Interviewer: The target is an anti-sigma factor antagonist from Amycolatopsis: MATAETGFSLTVSDGARVVVTGELDLVTSPKLQEALAELVEAGTPAIEADLTGVTFFDSSALNVLLQTQKLVGEREVTLTISPSRQVRRVIDLTGVAEQFTLA

The starting nanobody is: QVQLVESGGGLVQAGGSLRLSCAASGYIGNVFFMGWYRQAPGKERELVAGINLENGDTYYADSVKGRFTISRDNAKNTVYLQMNSLKPEDTAVYYCAAIDSTSNFRAYWGQGTQVTVSS

Predicted starting complex, target first:
């Protein structure tokens, strides 16, 4: 659990859903990468990344999502991303929305 | 500040090829993504091909996969779009863009270059 000072939180529920709140940056994005990679490695058929509470989202975080999408695309795994406004803005700015399944 | 200079557009017959170039200059150290985008009449601008400059990964619109290739020359800070097997539906203004990773992300756009594919 992230401290109140950072506001960052990442939880995994039902063995298939990763919920993130707060800032995704160079320091915190590795935690998202690890959580998503663990679900892919476990053979989770439908992974949900709930990023609706994400308030800051940089290139390190976008790279985690893109790398995870590439990994799931090589397997029988789906990744669905629920973006916050900030996450959606970054995805739209780069033009890579079609790489993802966005809820 | 990032400046982009595009070249290589023009008129070509269906089935033909063109190569677009986009040279980036200025404060490019924070640029993490460069891409080619196109806008056809009556359509929204769409990513055609992109490259992540941090790891070299490439991304393509489904409509161009197998026909277009994005590449880069790190020594010149230039990205290229090789467009083969061109179709009339590829007709559009093609824009180069560079996306930096500073807070709130910022996009820098070229002026655009027209590609026209005649049947």
């Amino acid at each position: 659990m992230a401290t109140a000072e950072t506001g960052f939180s990442l939880t995994v529920s039902d063995g298939a859903r990763v919920v993130v709140t707060g800032e995704l940056d160079l320091v915190t994005s590795p935690k998202l990468q690890e959580a998503l990679a663990e679900l892919v490695e476990a053979g989770t058929p439908a992974i949900e990344a709930d990023l609706t509470g994400v308030t800051f989202f940089d290139s390190s975080a976008l790279n985690v999502l893109l790398q995870t999408q590439k990994l799931v695309g090589e397997r029988e795994v789906t990744l669905t991303i629920s973006p916050s406004r900030q996450v959606r803005r970054v995805i739209d700015l780069t033009g890579v929305a079609e790489q993802f399944t966005l809820a | 500040q990032v400046q982009l200079v595009e070249s290589g557009g023009g008129l070509v017959q269906a089935g033909g090829s063109l190569r677009l170039s986009c040279a980036a200059s200025g404060y490019i150290g924070n640029v993490f993504f460069m891409g080619w985008y196109r806008q056809a009449p009556g359509k929204e601008r769409e990513l055609v091909a992109g490259i992540n400059l941090e790891n070299g990964d490439t991304y393509y619109a489904d409509s161009v996969k197998g026909r277009f290739t994005i590449s880069r020359d790190n020594a010149k800070n230039t990205v290229y779009l090789q467009m083969n097997s061109l179709k009339p539906e590829d007709t559009a203004v093609y824009y180069c863009a560079a996306i930096d990773s500073t807070s709130n992300f910022r996009a820098y756009w070229g002026q655009g270059t027209q590609v026209t594919v005649s049947s």

Designer: All structures and binding outcomes here are computed predictions, not measurements.

Interviewer: Numbering each chain sequentially, what does the binder mutation Asn104Tyr do?

Designer: It is predicted to be neutral, so the starting design remains the current lead. In CDR3, tyrosine keeps the backbone hydrogen bond to target Arg89 but loses asparagine's bond to target Gln86, which suggests that bond is dispensable.

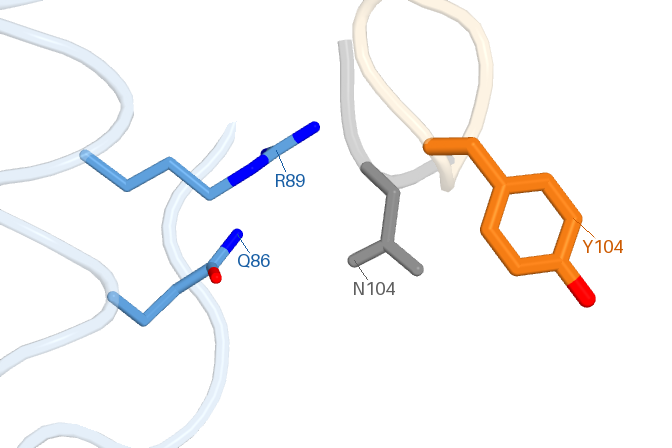
Asn104Tyr near target Gln86 and Arg89, with the old side chain gray, the new one orange and target residues blue. Throughout, dashed lines are the polar contacts of just the one model drawn; the description keeps to bonds found in a majority of the models.

Interviewer: What about Glu54Phe, in CDR2?

Designer: It is expected to reduce affinity sharply. Glutamate hydrogen-bonds to target Asn63, which a phenyl ring cannot replicate, and the variant has no reliably modelled binding position.

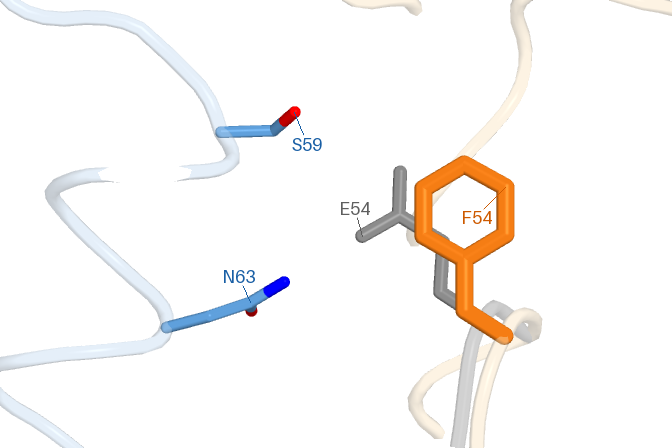
Glu54Phe, overlaid on the earlier pose, near target Ser59 and Asn63.

Interviewer: And Gly29Ser, Glu54Gln and Asn55Ile together?

Designer: They are predicted to be highly beneficial, and all three enter the current lead. Gln54 hydrogen-bonds to target Ser59 as well as Asn63. Where Asn55 only grazed target Gln67, Ile55 rests against both Asn63 and Gln67. Position 29, in CDR1, makes no lasting contact either way, and binder Asp62 comes near the similarly charged target Glu98. The CDR2 contacts plausibly explain the gain, but no single mutation can be credited.

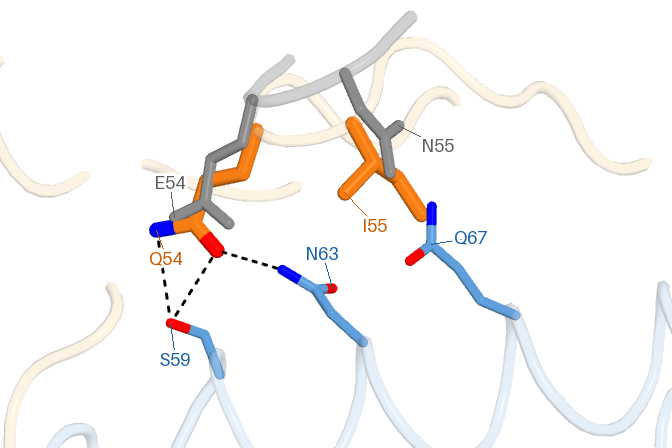
Glu54Gln and Asn55Ile with target Ser59, Asn63 and Gln67.

Interviewer: How does Phe105Arg fare in CDR3?

Designer: It is predicted to be harmful. Phenylalanine lies against target Phe57, Asp58, Ser59 and Val90, while arginine merely brushes Leu93. Backbone hydrogen bonds from binder positions 104 and 105 to target Arg89 also disappear. This patch seems to prefer a nonpolar side chain.

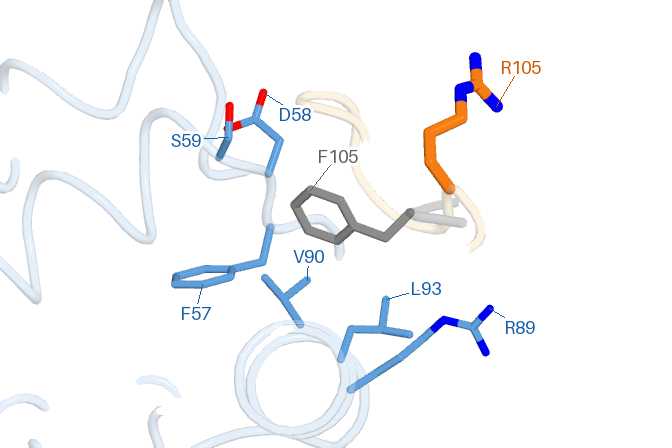
Phe105Arg with target Phe57, Asp58, Ser59, Arg89, Val90 and Leu93.

Interviewer: What happens with Ser103Lys, in the same loop?

Designer: It is predicted to be harmless, but is not kept. Serine has no persistent contact, whereas lysine reaches target Phe56. Binder Phe105 loses its backbone bond to target Arg89, perhaps offsetting that gain.

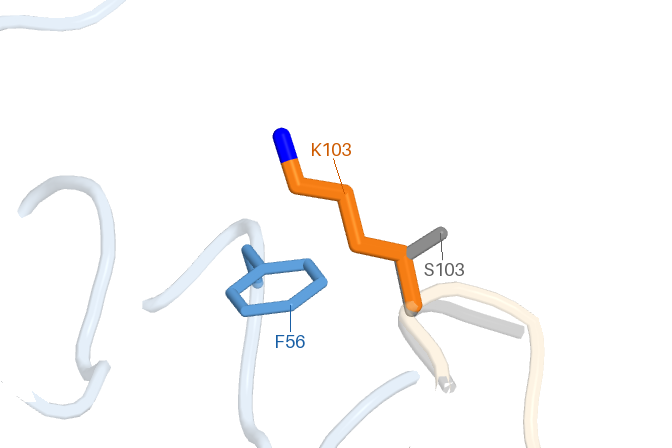
Ser103Lys beside target Phe56.

Interviewer: And Asn52Lys, in CDR2?

Designer: That is predicted to destabilize the complex severely. Asparagine hydrogen-bonds to target Asn63, and with lysine no trustworthy arrangement emerges. A long, charged side chain probably fits poorly where the short amide sits.

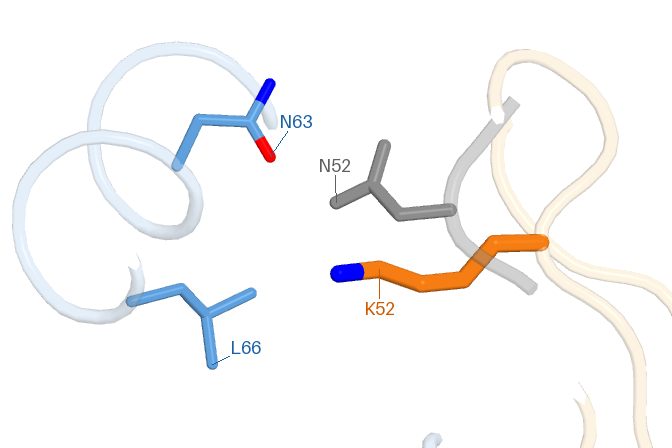
Asn52Lys near target Asn63 and Leu66.

Interviewer: What does Asp57Pro do?

Designer: It is far inferior to the current lead by the score. This CDR2 aspartate forms a salt bridge with target Lys70, while proline finds no stable partner. Other contacts shift too: binder Phe33 leaves target Val96, and binder Tyr37 moves its hydrogen bond from the backbone of target Thr94 to that of Leu93. Proline's rigidity may compound the lost charge.

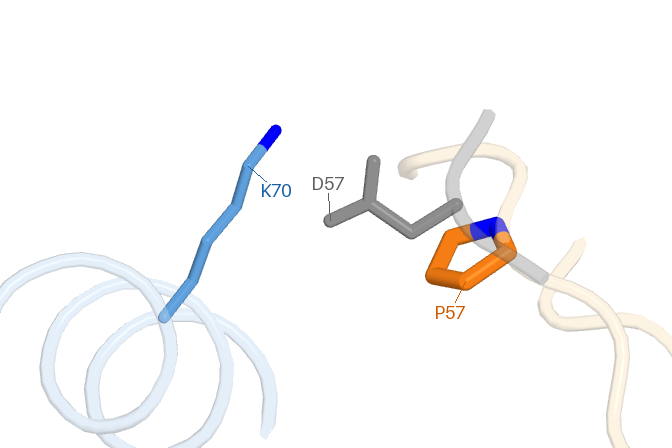
Asp57Pro beside target Lys70.

Interviewer: How about Gln54His?

Designer: A large reduction in affinity is expected. Glutamine's hydrogen bonds to target Ser59 and Asn63 vanish, and histidine holds no contact in their place. Taken with the phenylalanine result, this suggests the site needs a flexible polar chain rather than a ring.

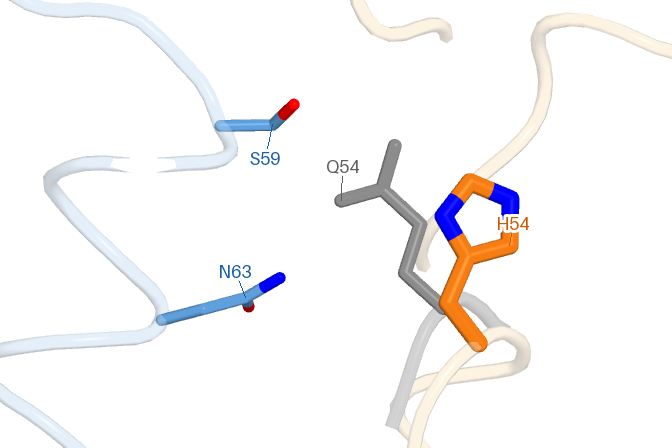
Gln54His with target Ser59 and Asn63.

Interviewer: What of the step combining Phe32Ser, Tyr59Asp and Phe105Ser?

Designer: It is predicted to be strongly deleterious, and the binder can no longer be placed with confidence. In the current lead, Phe32 in CDR1 covers target Ser59 and Leu62, Tyr59 in CDR2 meets target Leu66, Val96 and Gln99, and Phe105 occupies the patch around target Val90. Removing three rings likely strips away much of the nonpolar packing, though their individual costs cannot be separated.

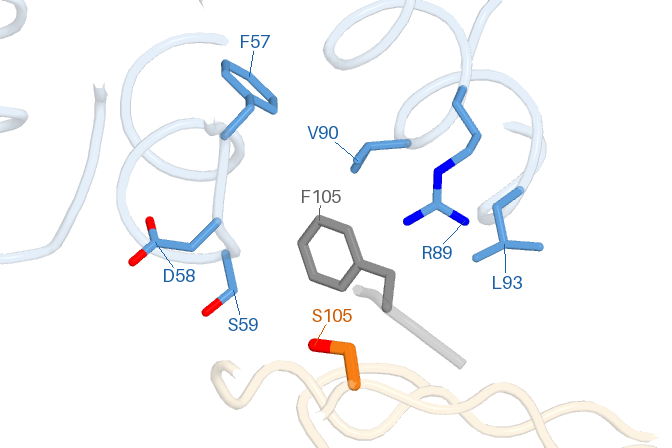
Phe105Ser, overlaid on the earlier pose, with target Phe57, Asp58, Ser59, Arg89, Val90 and Leu93.

Interviewer: And Asp57Ser?

Designer: The prediction is that it is harmful. The salt bridge to target Lys70 goes, and the contacts of binder Phe33 and Tyr37 shift as they do with proline. Serine lacks proline's backbone constraint, so the charge pair itself appears to matter.

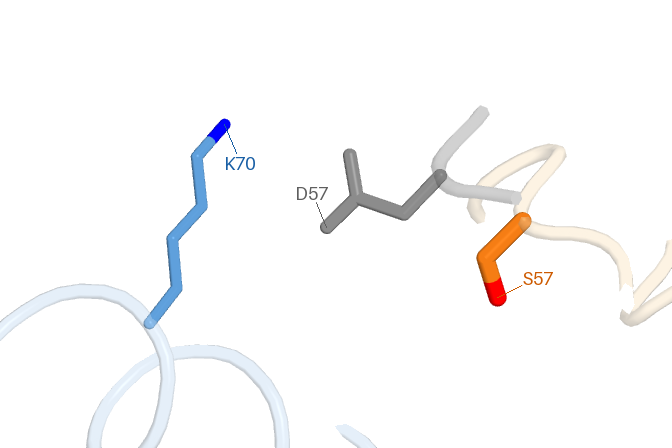
Asp57Ser beside target Lys70.

Interviewer: What comes of Ser103Tyr?

Designer: It is expected to enhance affinity and joins the current lead. Neither residue touches the target consistently, but binder Phe32 gains contact with target Thr94, and binder Asn104 hydrogen-bonds to target Gln86. The effect may be indirect; the contacts do not clearly explain it.

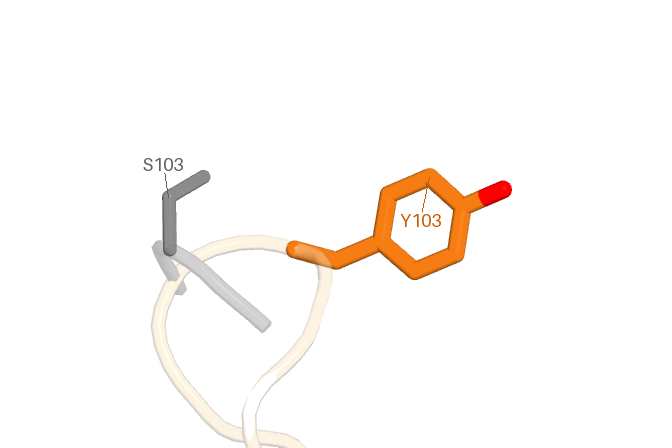
Ser103Tyr, with the old binder overlaid on the new pose and no target residue close enough to draw.

Interviewer: How does Ser101Asp do, also in CDR3?

Designer: It is predicted to be neutral and is left behind. Serine only skims target Ser59, while aspartate packs against it and adds a hydrogen bond. The cost of pulling water off a charged group may cancel that benefit.

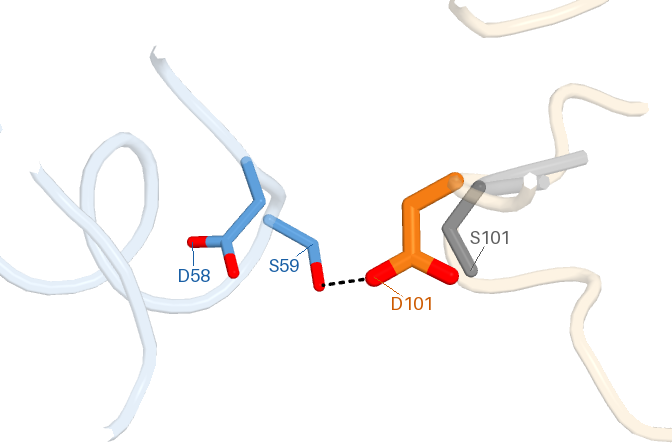
Ser101Asp near target Asp58 and Ser59.

Interviewer: And Arg106Leu?

Designer: By the score, it is inferior. This CDR3 arginine has only a glancing contact with target Leu93, and leucine maintains none. Binder Asn104 loses its bond to target Gln86, but that seemed dispensable earlier, so the cause is unclear.

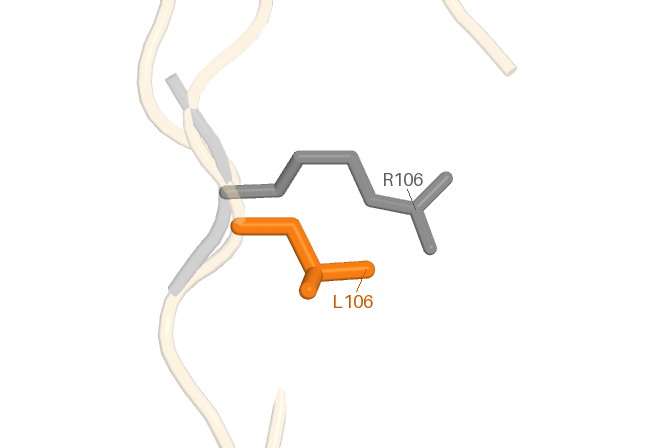
Arg106Leu, with no target residue close enough to draw.

Interviewer: What about Asp57Tyr?

Designer: It is predicted to be very harmful. Tyrosine leans on target Gln67 and Lys70 but cannot form aspartate's salt bridge. Three quite different replacements all lose ground here, which points to a need for the negative charge.

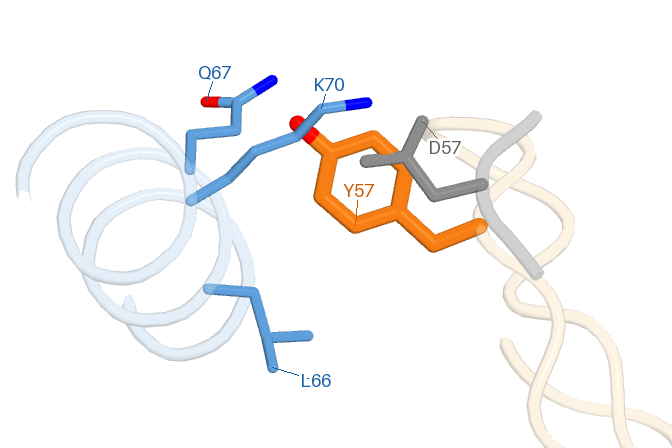
Asp57Tyr with target Leu66, Gln67 and Lys70.

Interviewer: And Asn52His?

Designer: It is expected to reduce affinity greatly. The asparagine that bonds to target Asn63 is gone, and the binding geometry becomes uncertain, as with lysine. Histidine can form hydrogen bonds too, so size and shape probably matter here.

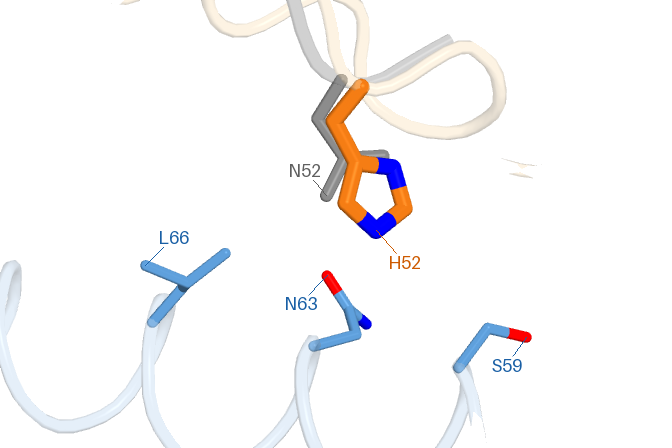
Asn52His near target Ser59, Asn63 and Leu66.

Interviewer: What happens in the step with Ile55Val, Ile99Leu and Asn104His?

Designer: Together they are predicted to destabilize the complex markedly, leaving no dependable model of the contacts. Beforehand, Ile55 meets target Asn63 and Gln67, Ile99 in CDR3 sits against target Leu93, and Asn104 bonds to target Gln86 and Arg89. Even conservative swaps alter reach and branching, but the blame cannot be assigned to any one mutation.

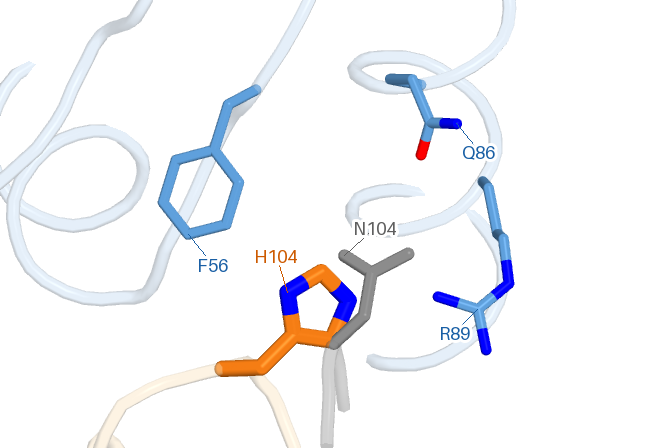
Asn104His near target Phe56, Gln86 and Arg89.

Interviewer: How does Phe105Met fare?

Designer: It is predicted to be helpful and is carried into the current lead. Methionine keeps the packing against target Asp58, Ser59 and Val90, giving up the Leu93 contact and the backbone bond to Arg89. Binder Tyr103 now reaches target Phe56, while binder Asn104 releases target Gln86. A flexible nonpolar chain may let the loop settle more comfortably while still covering the patch that arginine abandons.

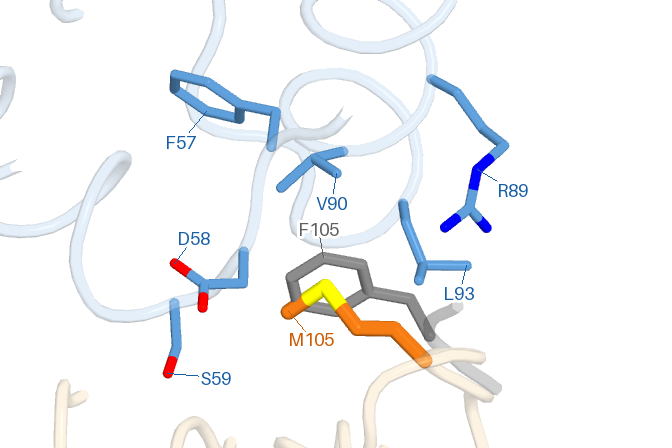
Phe105Met with target Phe57, Asp58, Ser59, Arg89, Val90 and Leu93.

Interviewer: Which design is best overall?

Designer: The one carrying Gly29Ser, Glu54Gln, Asn55Ile, Ser103Tyr and Phe105Met. It is far superior to the start by the score, and its interface is confidently predicted. Its sequence is: QVQLVESGGGLVQAGGSLRLSCAASGYISNVFFMGWYRQAPGKERELVAGINLQIGDTYYADSVKGRFTISRDNAKNTVYLQMNSLKPEDTAVYYCAAIDSTYNMRAYWGQGTQVTVSS

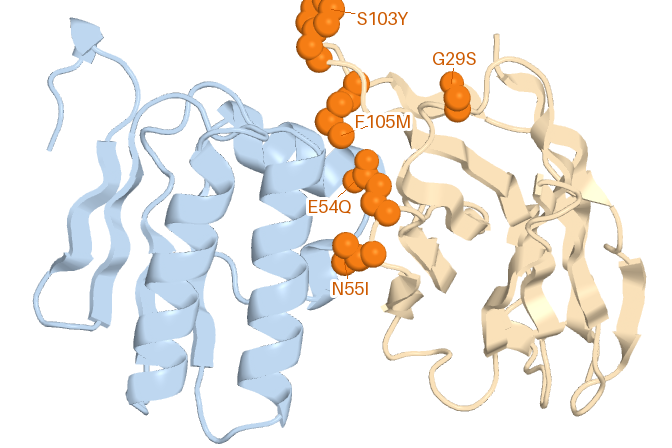
The whole final complex, with the target pale blue, the binder pale orange and side chains that differ from the start as orange spheres.

Interviewer: So what does this target want from a binder?

Designer: The predictions favor precise polar partners in CDR2: a short amide at 52 for target Asn63, glutamine at 54 for target Ser59 and Asn63, and aspartate at 57 for target Lys70. Binder Ile55 adds packing alongside them, though its contribution is never isolated.

They also favor broad nonpolar coverage. Binder Phe32, Phe33, Tyr59 and Ile99, with framework Tyr37 and Leu47, cover target Leu62, Leu66 and the stretch from Leu93 to Val96, although the evidence there comes from contacts and combined mutations. In CDR3, they prefer methionine at 105 against target Val90, and tyrosine at 103 near target Phe56.

They argue against rings at 54, lysine or histidine at 52, losing the charge at 57, arginine at 105, leucine at 106 and removing several interface aromatics at once. Extra contacts alone, as with Asp101 or Lys103 in the binder, need not bring a predicted gain.